# Side-chain substitutions in a nanobody against a glutaredoxin domain

The target was a eukaryotic glutaredoxin domain-containing protein.

Target sequence: MASGSQGINISEMIDNLINNNKVMVFSKSYCPYCLNAKDLLDELNIPFRTIELDQDPLGYLIQDTLSKMTGQWTVPNIFINGRSIGGCDDLNILHTKGQLEEILAE

Starting nanobody, numbered sequentially along the chain: QVQLQESGGGLEQPGGSLRLSCATSGVIDSNYAMGWYRQAPGKQRELVATFITRRRIKYADFVEGRFTISRDNAKNTVYLQMNGLRPEDTAVYYCHAFVGDPSGRKQEDYWGQGTQVTVSS

Folding the sequences together gives this model.
């Protein structure tokens, strides 16, 4: 299908980001939940890639597409090993249950 | 709904000072960010300074210690003290509030109408 014949294929861009980065965080620079999620990853020495949607020219389109892909409008929108983890609360739950390292090792 | 009203913009000389104020109504407690963005003609809106939490502040690198954000929690008012003004600081300055719940299921951005800051060259 020539999905990109009329413009940029945002879905393909997102797929490349989530598949090429073990941890991918779609973020807004002013969001306290985004900062909390990134702080947790940093404290655990887990590398991650981030895009700040409020600072990216395509940010709105990316956020809209993520909402259609995942059902989640909000940030942070987090992927680990290509798997949708959800947001800040979801990441914290995985950490407190000791499951985060297992997901990362997959 | 949150309503934001900026004041304090104006014309200044290089090296001068301005103090911006943003008063809010209907602000939801504790789980919001509040601060300042700016937009010069033909440029993208960019962060200047914001409270992300009650004690956590983020400043843009270009601020270089010249601006200080502060707040009066009793009045839900945020201030931006701008010292050492440069012509490059010329822009419309917008107050911004980000309100959401901890579950991440509902998030809202609120913007003021903006106040013009002009620094002569």
């Amino acid at each position: 299908m020539a999905s990109g014949s009329q413009g940029i294929n945002i879905s393909e861009m997102i797929d490349n980001l989530i598949n090429n980065n073990k941890v991918m965080v779609f973020s807004k620079s002013y969001c306290p939940y985004c900062l909390n999620a990134k702080d947790l990853l940093d404290e655990l020495n887990i590398p991650f890639r981030t895009i700040e949607l409020d600072q990216d020219p395509l940010g709105y389109l990316i956020q809209d597409t993520l909402s259609k892909m995942t059902g989640q409008w909000t940030v942070p929108n987090i992927f680990i090993n290509g798997r949708s983890i959800g947001g800040c609360d979801d990441l914290n739950i995985l950490h407190t249950k000791g499951q985060l390292e297992e997901i990362l090792a997959e | 709904q949150v309503q934001l009203q900026e004041s304090g913009g104006g014309l200044e000389q290089p090296g001068g000072s301005l103090r911006l104020s943003c008063a809010t109504s209907g602000v939801i407690d504790s789980n919001y960010a509040m601060g300042w963005y700016r937009q010069a003609p033909g440029k993208q809106r960019e962060l200047v300074a914001t409270f992300i939490t009650r004690r956590r502040i983020k400043y843009a690198d270009f601020v270089e210690g010249r601006f200080t954000i502060s707040r009066d929690n009793a009045k839900n008012t945020v201030y931006l003290q701008m010292n050492g003004l440069r012509p490059e600081d010329t822009a419309v300055y917008y107050c911004h509030a980000f309100v959401g719940d901890p579950s991440g299921r509902k998030q809202e951005d609120y913007w003021g109408q903006g106040t013009q800051v002009t620094v002569s060259s």

All structures were computed, as was every verdict on whether a change strengthened, weakened or maintained binding; none was measured.

Trial 1. Ala33Ser was made in CDR1 of the starting nanobody, which had no reliably modelled binding orientation and so no contacts to assign to the alanine. The variant ranked better and became the baseline. Its Ser33 formed a hydrogen bond to the backbone of target Tyr30. Serine adds only a hydroxyl group to alanine, and a short polar link to the main chain probably helped to fix the nanobody against this target loop.

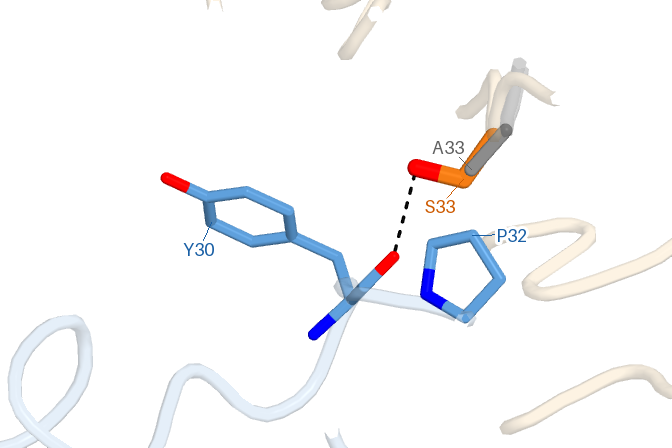
Ala33Ser is shown beside target Tyr30 and Pro32, with the old side chain in gray, the new one in orange and target residues in blue. Only one of the repeated predictions is pictured each time, with dashes for its possible hydrogen bonds; the description keeps to bonds found in a majority of the models.

Trial 2. Ile52Trp/Ser103Lys/Gln107Ser/Asp109Tyr altered one position in CDR2 and three in CDR3. On the target, Ile52 had lain against Tyr30, Pro32 and Leu35, while Ser103 only grazed Asp89. Gln107 had rested on Thr74 and hydrogen-bonded to the Val75 backbone, and Asp109 had formed a salt bridge with Lys28 while both touching and hydrogen-bonding to Tyr30. The combination ranked far worse and was discarded. No dependable pose remained. Tryptophan may have been too bulky, serine too short, or tyrosine a poor replacement for a carboxylate, but the four effects could not be separated.

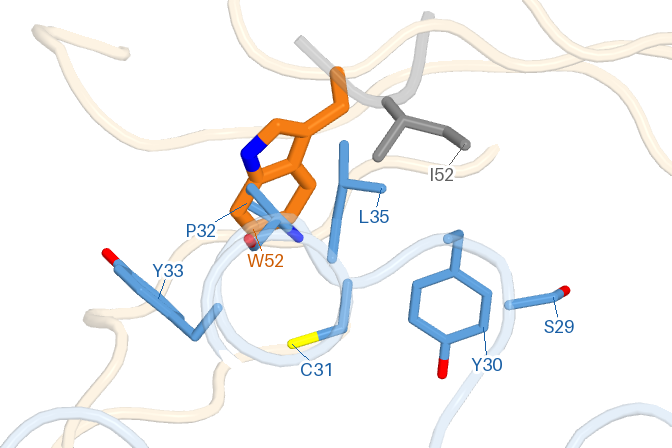
Ile52Trp is shown near target Tyr30, Pro32 and Leu35, with the variant superimposed on the earlier design's pose.

Trial 3. Met34Leu replaced a CDR1 residue that had no persistent contact with the target. The substitution was expected to enhance affinity and was retained. Leu34 also stayed out of the interface, but its neighbor Ser33 now packed against target Tyr30, nanobody Arg105 paired with target Asp90, and nanobody Gln107 reached target Tyr33. A hydrogen bond from the nanobody's Gly104 backbone to target Thr74 was lost. This position usually faces the core of a nanobody, so the branched, less flexible leucine may have acted indirectly by adjusting the support beneath the loops.

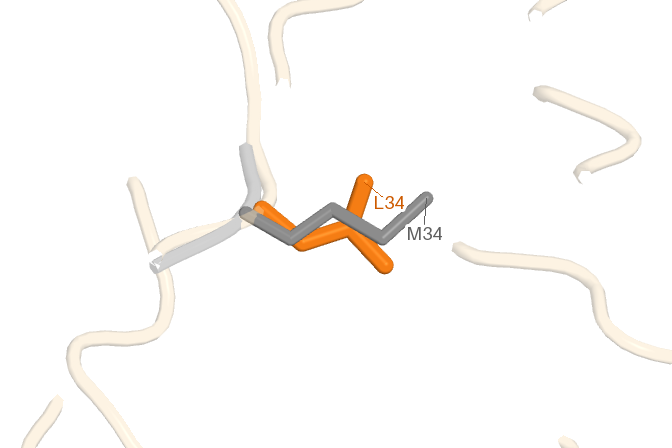
Met34Leu is shown with no target residue near enough to be drawn.

Trial 4. Ser33Ala restored the original CDR1 residue, removing the hydroxyl from a serine that touched target Tyr30 and hydrogen-bonded to its backbone. The reversion ranked far worse, and serine stayed. Alanine still packed against Tyr30 but could not supply the side-chain hydrogen bond, and nanobody Asn31 and Gln107 both lost contact with target Tyr33. Together with the first trial, this suggested that the hydroxyl helped to align the wider interface.

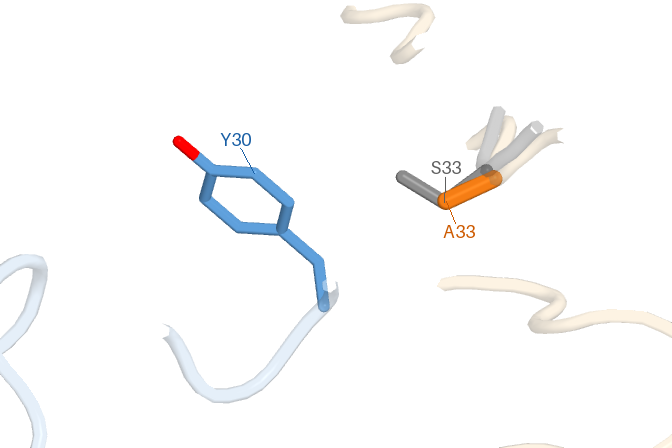
Ser33Ala is shown next to target Tyr30.

Trial 5. Pro102Gln exchanged a CDR3 proline that only brushed target Tyr33. The ranking was essentially unchanged, and the baseline was kept. Glutamine made the same marginal contact. Neither the rigidity of proline nor the hydrogen-bonding capacity of an amide seemed to matter much at this edge of the site.

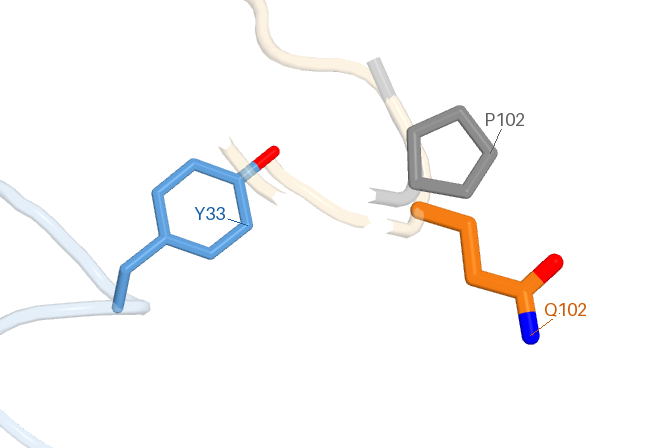
Pro102Gln is shown near target Tyr33.

Trial 6. Arg55Gly removed a long, positively charged CDR2 side chain that had no lasting partner on the target. Predicted affinity stayed about level, and the substitution was not adopted. Gly55 likewise made no stable contact. Nanobody Arg56 gained a hydrogen bond to target Asn36, while the salt bridge between nanobody Arg105 and target Asp90 disappeared. These shifts may have offset each other, or both may have been minor.

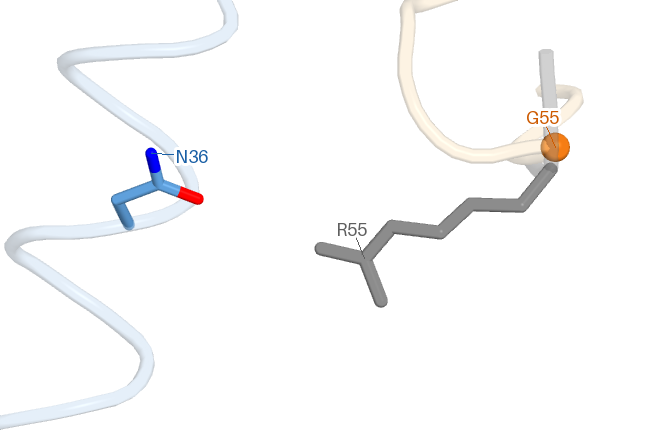
Arg55Gly is shown with target Asn36.

Trial 7. Ile28Thr/Arg54Pro/Pro102Val/Arg105Lys spanned all three CDRs. Ile28 and Arg54 had made no consistent target contact, Pro102 had skimmed target Tyr33, and Arg105 had formed the salt bridge with target Asp90. This variant ranked better, and all four substitutions entered the baseline. Thr28 and Pro54 remained out of contact, Val102 stayed marginal, and Lys105 preserved the charge pair. Elsewhere, nanobody Thr50 came to rest on target Tyr30, but three contacts were lost: nanobody Asn31 with target Tyr33, nanobody Ser33's packing on target Tyr30, and nanobody Asp109's salt bridge with target Lys28. The contacts did not account for the gain. A change in loop shape was possible, though no single substitution could be credited.

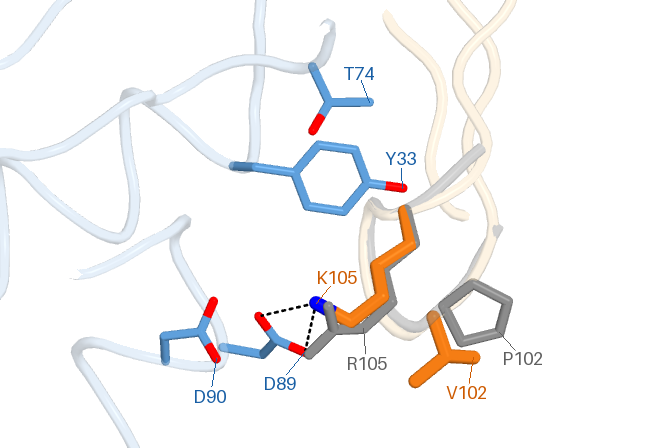
Arg105Lys and Pro102Val are shown with target Tyr33, Thr74, Asp89 and Asp90.

Trial 8. Ser103Ile placed a branched hydrocarbon in CDR3, where serine had made only glancing contact with target Tyr33 and Asp89. The variant ranked on a par with the baseline and was set aside. Isoleucine touched the same two residues just as lightly. A nonpolar side chain generally helps when it becomes buried, and this position apparently offered little opportunity for burial.

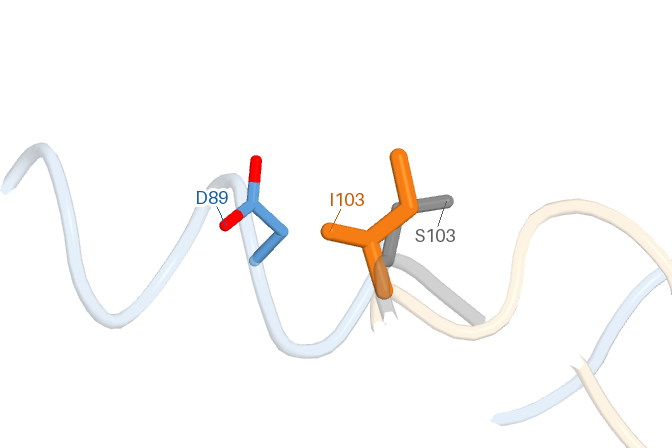
Ser103Ile is shown near target Asp89.

Trial 9. Asp29Gly removed a CDR1 carboxylate that had no regular contact with the target. An increase in affinity was predicted, and glycine was carried forward. Gly29 did not itself engage the target, but nearby Asn31 of the nanobody regained its packing against target Tyr33. Glycine permits backbone angles that other residues disfavor, which may have let CDR1 settle more closely. Removing a negative charge could also have helped against a target that is acidic overall.

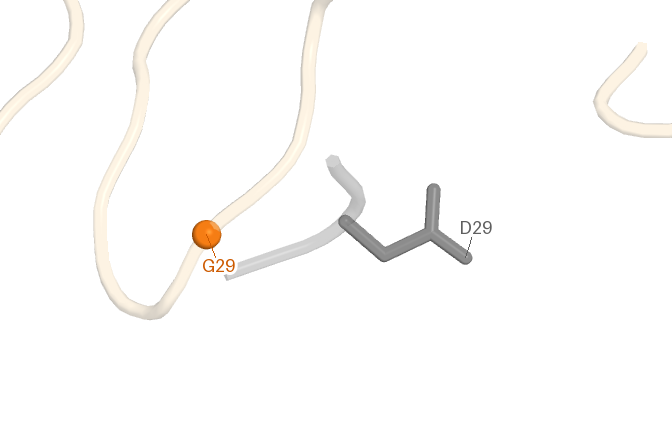
Asp29Gly is shown with the old binder superimposed on the new pose and no target residue close enough to appear.

Trial 10. Ser103Thr added a methyl group to the CDR3 serine that lay at the fringe of target Tyr33 and Asp89. No appreciable change in rank followed, so serine remained. Threonine kept both faint contacts. With serine, threonine and isoleucine behaving alike, the position appeared indifferent to modest changes in size and polarity.

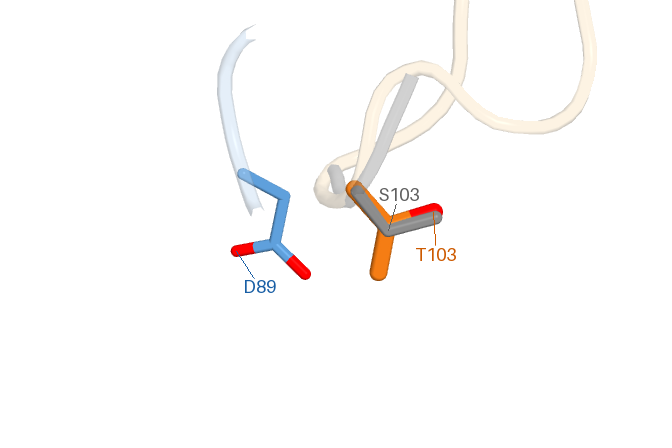
Ser103Thr is shown near target Asp89.

Trial 11. Phe98Met replaced a CDR3 aromatic ring that lay across four consecutive target residues: Tyr30, Cys31, Pro32 and Tyr33. The substitution was expected to reduce affinity sharply and was rejected. Methionine reached three of the four but missed Pro32. Three other contacts also disappeared, those of nanobody Asn31, Ile52 and Lys58 with target Tyr33, Tyr30 and Ser29, respectively. Although similarly hydrophobic, a flexible chain probably could not reproduce the broad, rigid face that phenylalanine presented to the proline and tyrosine rings.

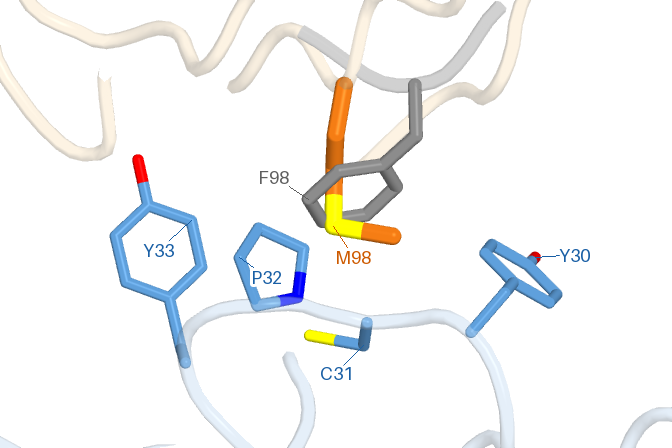
Phe98Met is shown against target Tyr30, Cys31, Pro32 and Tyr33.

Trial 12. Thr50Arg put a long, charged side chain in CDR2, where a compact threonine had abutted target Tyr30. It ranked far below the baseline and was dropped. Arginine still touched Tyr30, and nanobody Thr53 gained contact with target Pro32. However, the framework residue Tyr37 lost both its packing on target Tyr30 and its hydrogen bond to target Asp54, and nanobody Ile52 left target Pro32. The likely explanation was crowding: arginine found room beside Tyr30 only by disturbing the other residues around that ring.

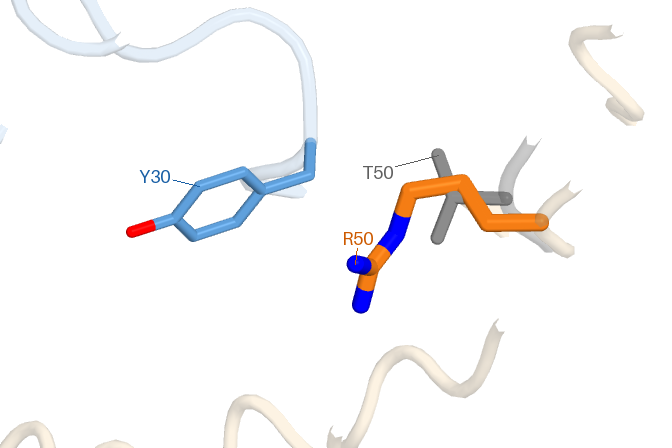
Thr50Arg is shown beside target Tyr30.

Trial 13. Gly100Ala added a methyl group to a CDR3 residue whose backbone had hydrogen-bonded to target Tyr33. Predicted affinity fell steeply, and glycine was kept. Ala100 packed against Tyr33 in place of the hydrogen bond, while nanobody Asn31, Phe98 and Gln107 all lost their contacts with that tyrosine. A new contact between framework Gln44 and target Pro57 did not compensate. Even one methyl group appeared to obstruct the close approach of the loop, or to disfavor a backbone conformation available to glycine.

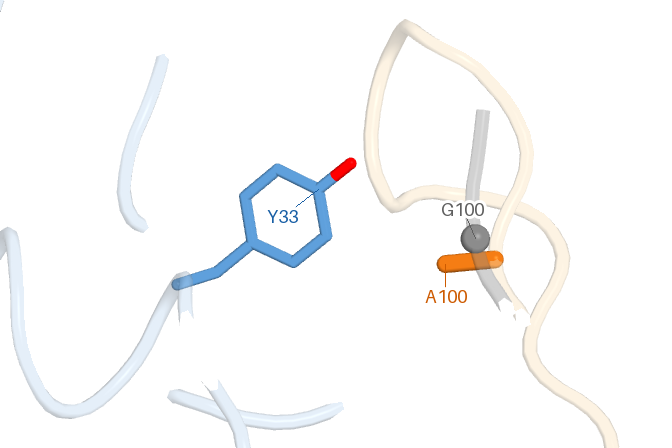
Gly100Ala is shown next to target Tyr33.

Trial 14. Phe98Ile exchanged the CDR3 ring spanning target Tyr30 to Tyr33 for a branched aliphatic side chain. The result ranked far worse, leaving the baseline as it was. The variant could not be placed on the target with confidence, so no new contacts could be assigned. Isoleucine is shorter than phenylalanine and carries its bulk near the backbone, and it presumably could not cover the same surface.

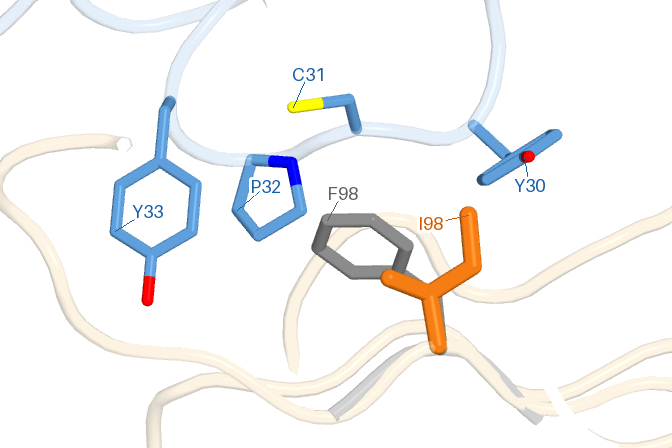
Phe98Ile is shown with target Tyr30, Cys31, Pro32 and Tyr33, the variant being overlaid on the earlier design's pose.

Trial 15. Asp101Tyr introduced an aromatic ring at a CDR3 position that had hydrogen-bonded through its backbone to target Tyr33. The variant ranked worse and was not taken forward. Tyr101 made only slight contact with Tyr33, and the backbone hydrogen bonds from both positions 100 and 101 were lost, along with the packing of nanobody Gln107 on that residue. The backbone of nanobody Gly104 bonded to Tyr33 instead. The loop seemed to have rearranged, suggesting that a side chain can matter for the shape it supports even when the main chain makes the contact.

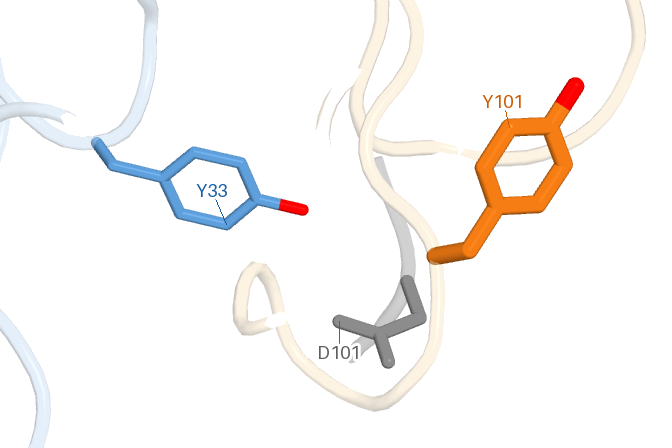
Asp101Tyr is shown near target Tyr33.

Trial 16. Phe98Val put a small, branched side chain in place of the CDR3 ring that contacted target Tyr30, Cys31, Pro32 and Tyr33. A large loss of affinity was predicted, and phenylalanine was retained. As with isoleucine, no reliable binding orientation emerged. Methionine, isoleucine and valine had all fallen well short, which implied that this site called for the size and flatness of the ring as well as its hydrophobicity.

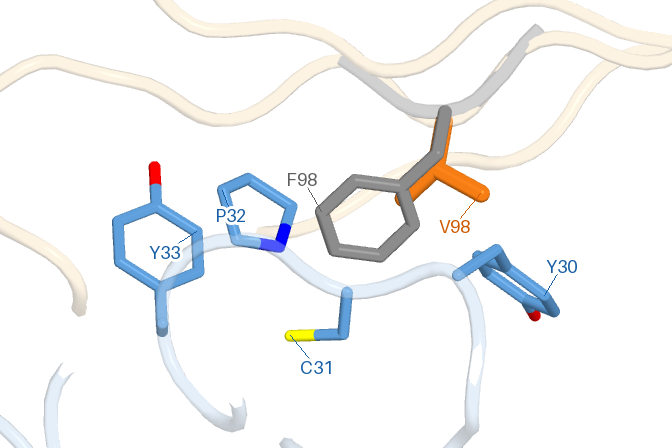
Phe98Val is shown with target Tyr30, Cys31, Pro32 and Tyr33, after superposition of the variant on the earlier design's pose.

Trial 17. Lys105His changed a CDR3 lysine that, in the current baseline, only lightly touched target Thr74 and Asp89. The two designs ranked about equally, and lysine stayed. Histidine formed a hydrogen bond to Asp89. An exposed hydrogen bond competes with water, which may explain why this one brought no evident benefit.

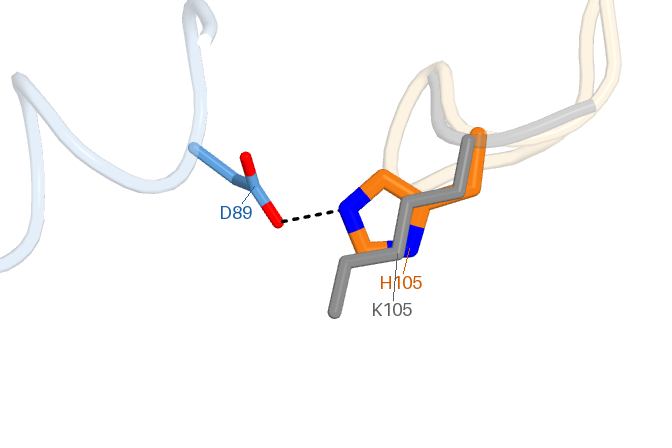
Lys105His is shown beside target Asp89.

The best design overall was the baseline established in trial 9, which carried Ile28Thr/Asp29Gly/Ala33Ser/Met34Leu/Arg54Pro/Pro102Val/Arg105Lys. It ranked far better than the starting nanobody, although its interface was predicted with only moderate confidence.

Final nanobody sequence: QVQLQESGGGLEQPGGSLRLSCATSGVTGSNYSLGWYRQAPGKQRELVATFITPRRIKYADFVEGRFTISRDNAKNTVYLQMNGLRPEDTAVYYCHAFVGDVSGKKQEDYWGQGTQVTVSS

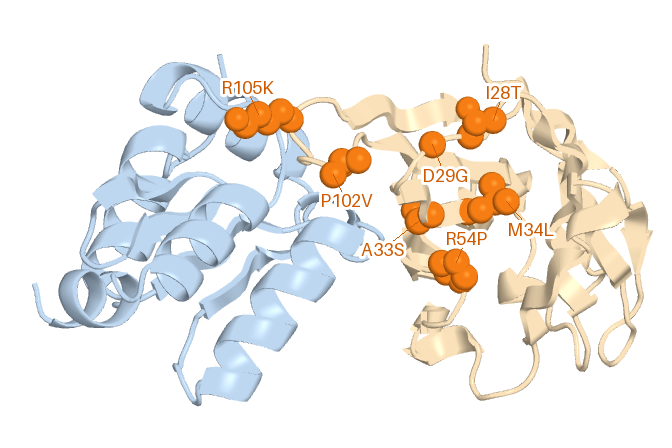
The whole final complex is shown with the target in pale blue, the binder in pale orange and the side chains that differ from the start as orange spheres.

The predictions favored a binder that enclosed the target's Tyr30 to Tyr33 segment, where a loop runs into a helix. Nanobody Phe98 spanned that segment and appeared to need its aromatic ring. Target Tyr30 was held by the hydroxyl of Ser33 at its backbone and was surrounded by nanobody Tyr37, Thr50, Ile52, His96 and Asp109, with compact threonine much preferred to arginine at position 50. Target Tyr33 was met by nanobody Asn31 and Gln107 and by backbone hydrogen bonds from Gly100 and Asp101, both of which were best left unchanged. Around this center, nanobody Tyr37 hydrogen-bonded to target Asp54, Arg56 paired with target Asp39, Lys58 lay against target Ser29, and Gln107 bonded to the target Val75 backbone, although none of these four was tested alone.

Outside the interface, the models preferred leucine at nanobody position 34 and glycine at 29, while positions 55, 102, 103 and 105 tolerated the single substitutions tried without gaining from them. The changes to avoid, by these predictions, were replacing Phe98 with an aliphatic residue, removing the Ser33 hydroxyl, and adding bulk at positions 50, 100 or 101, beside the target's two tyrosines.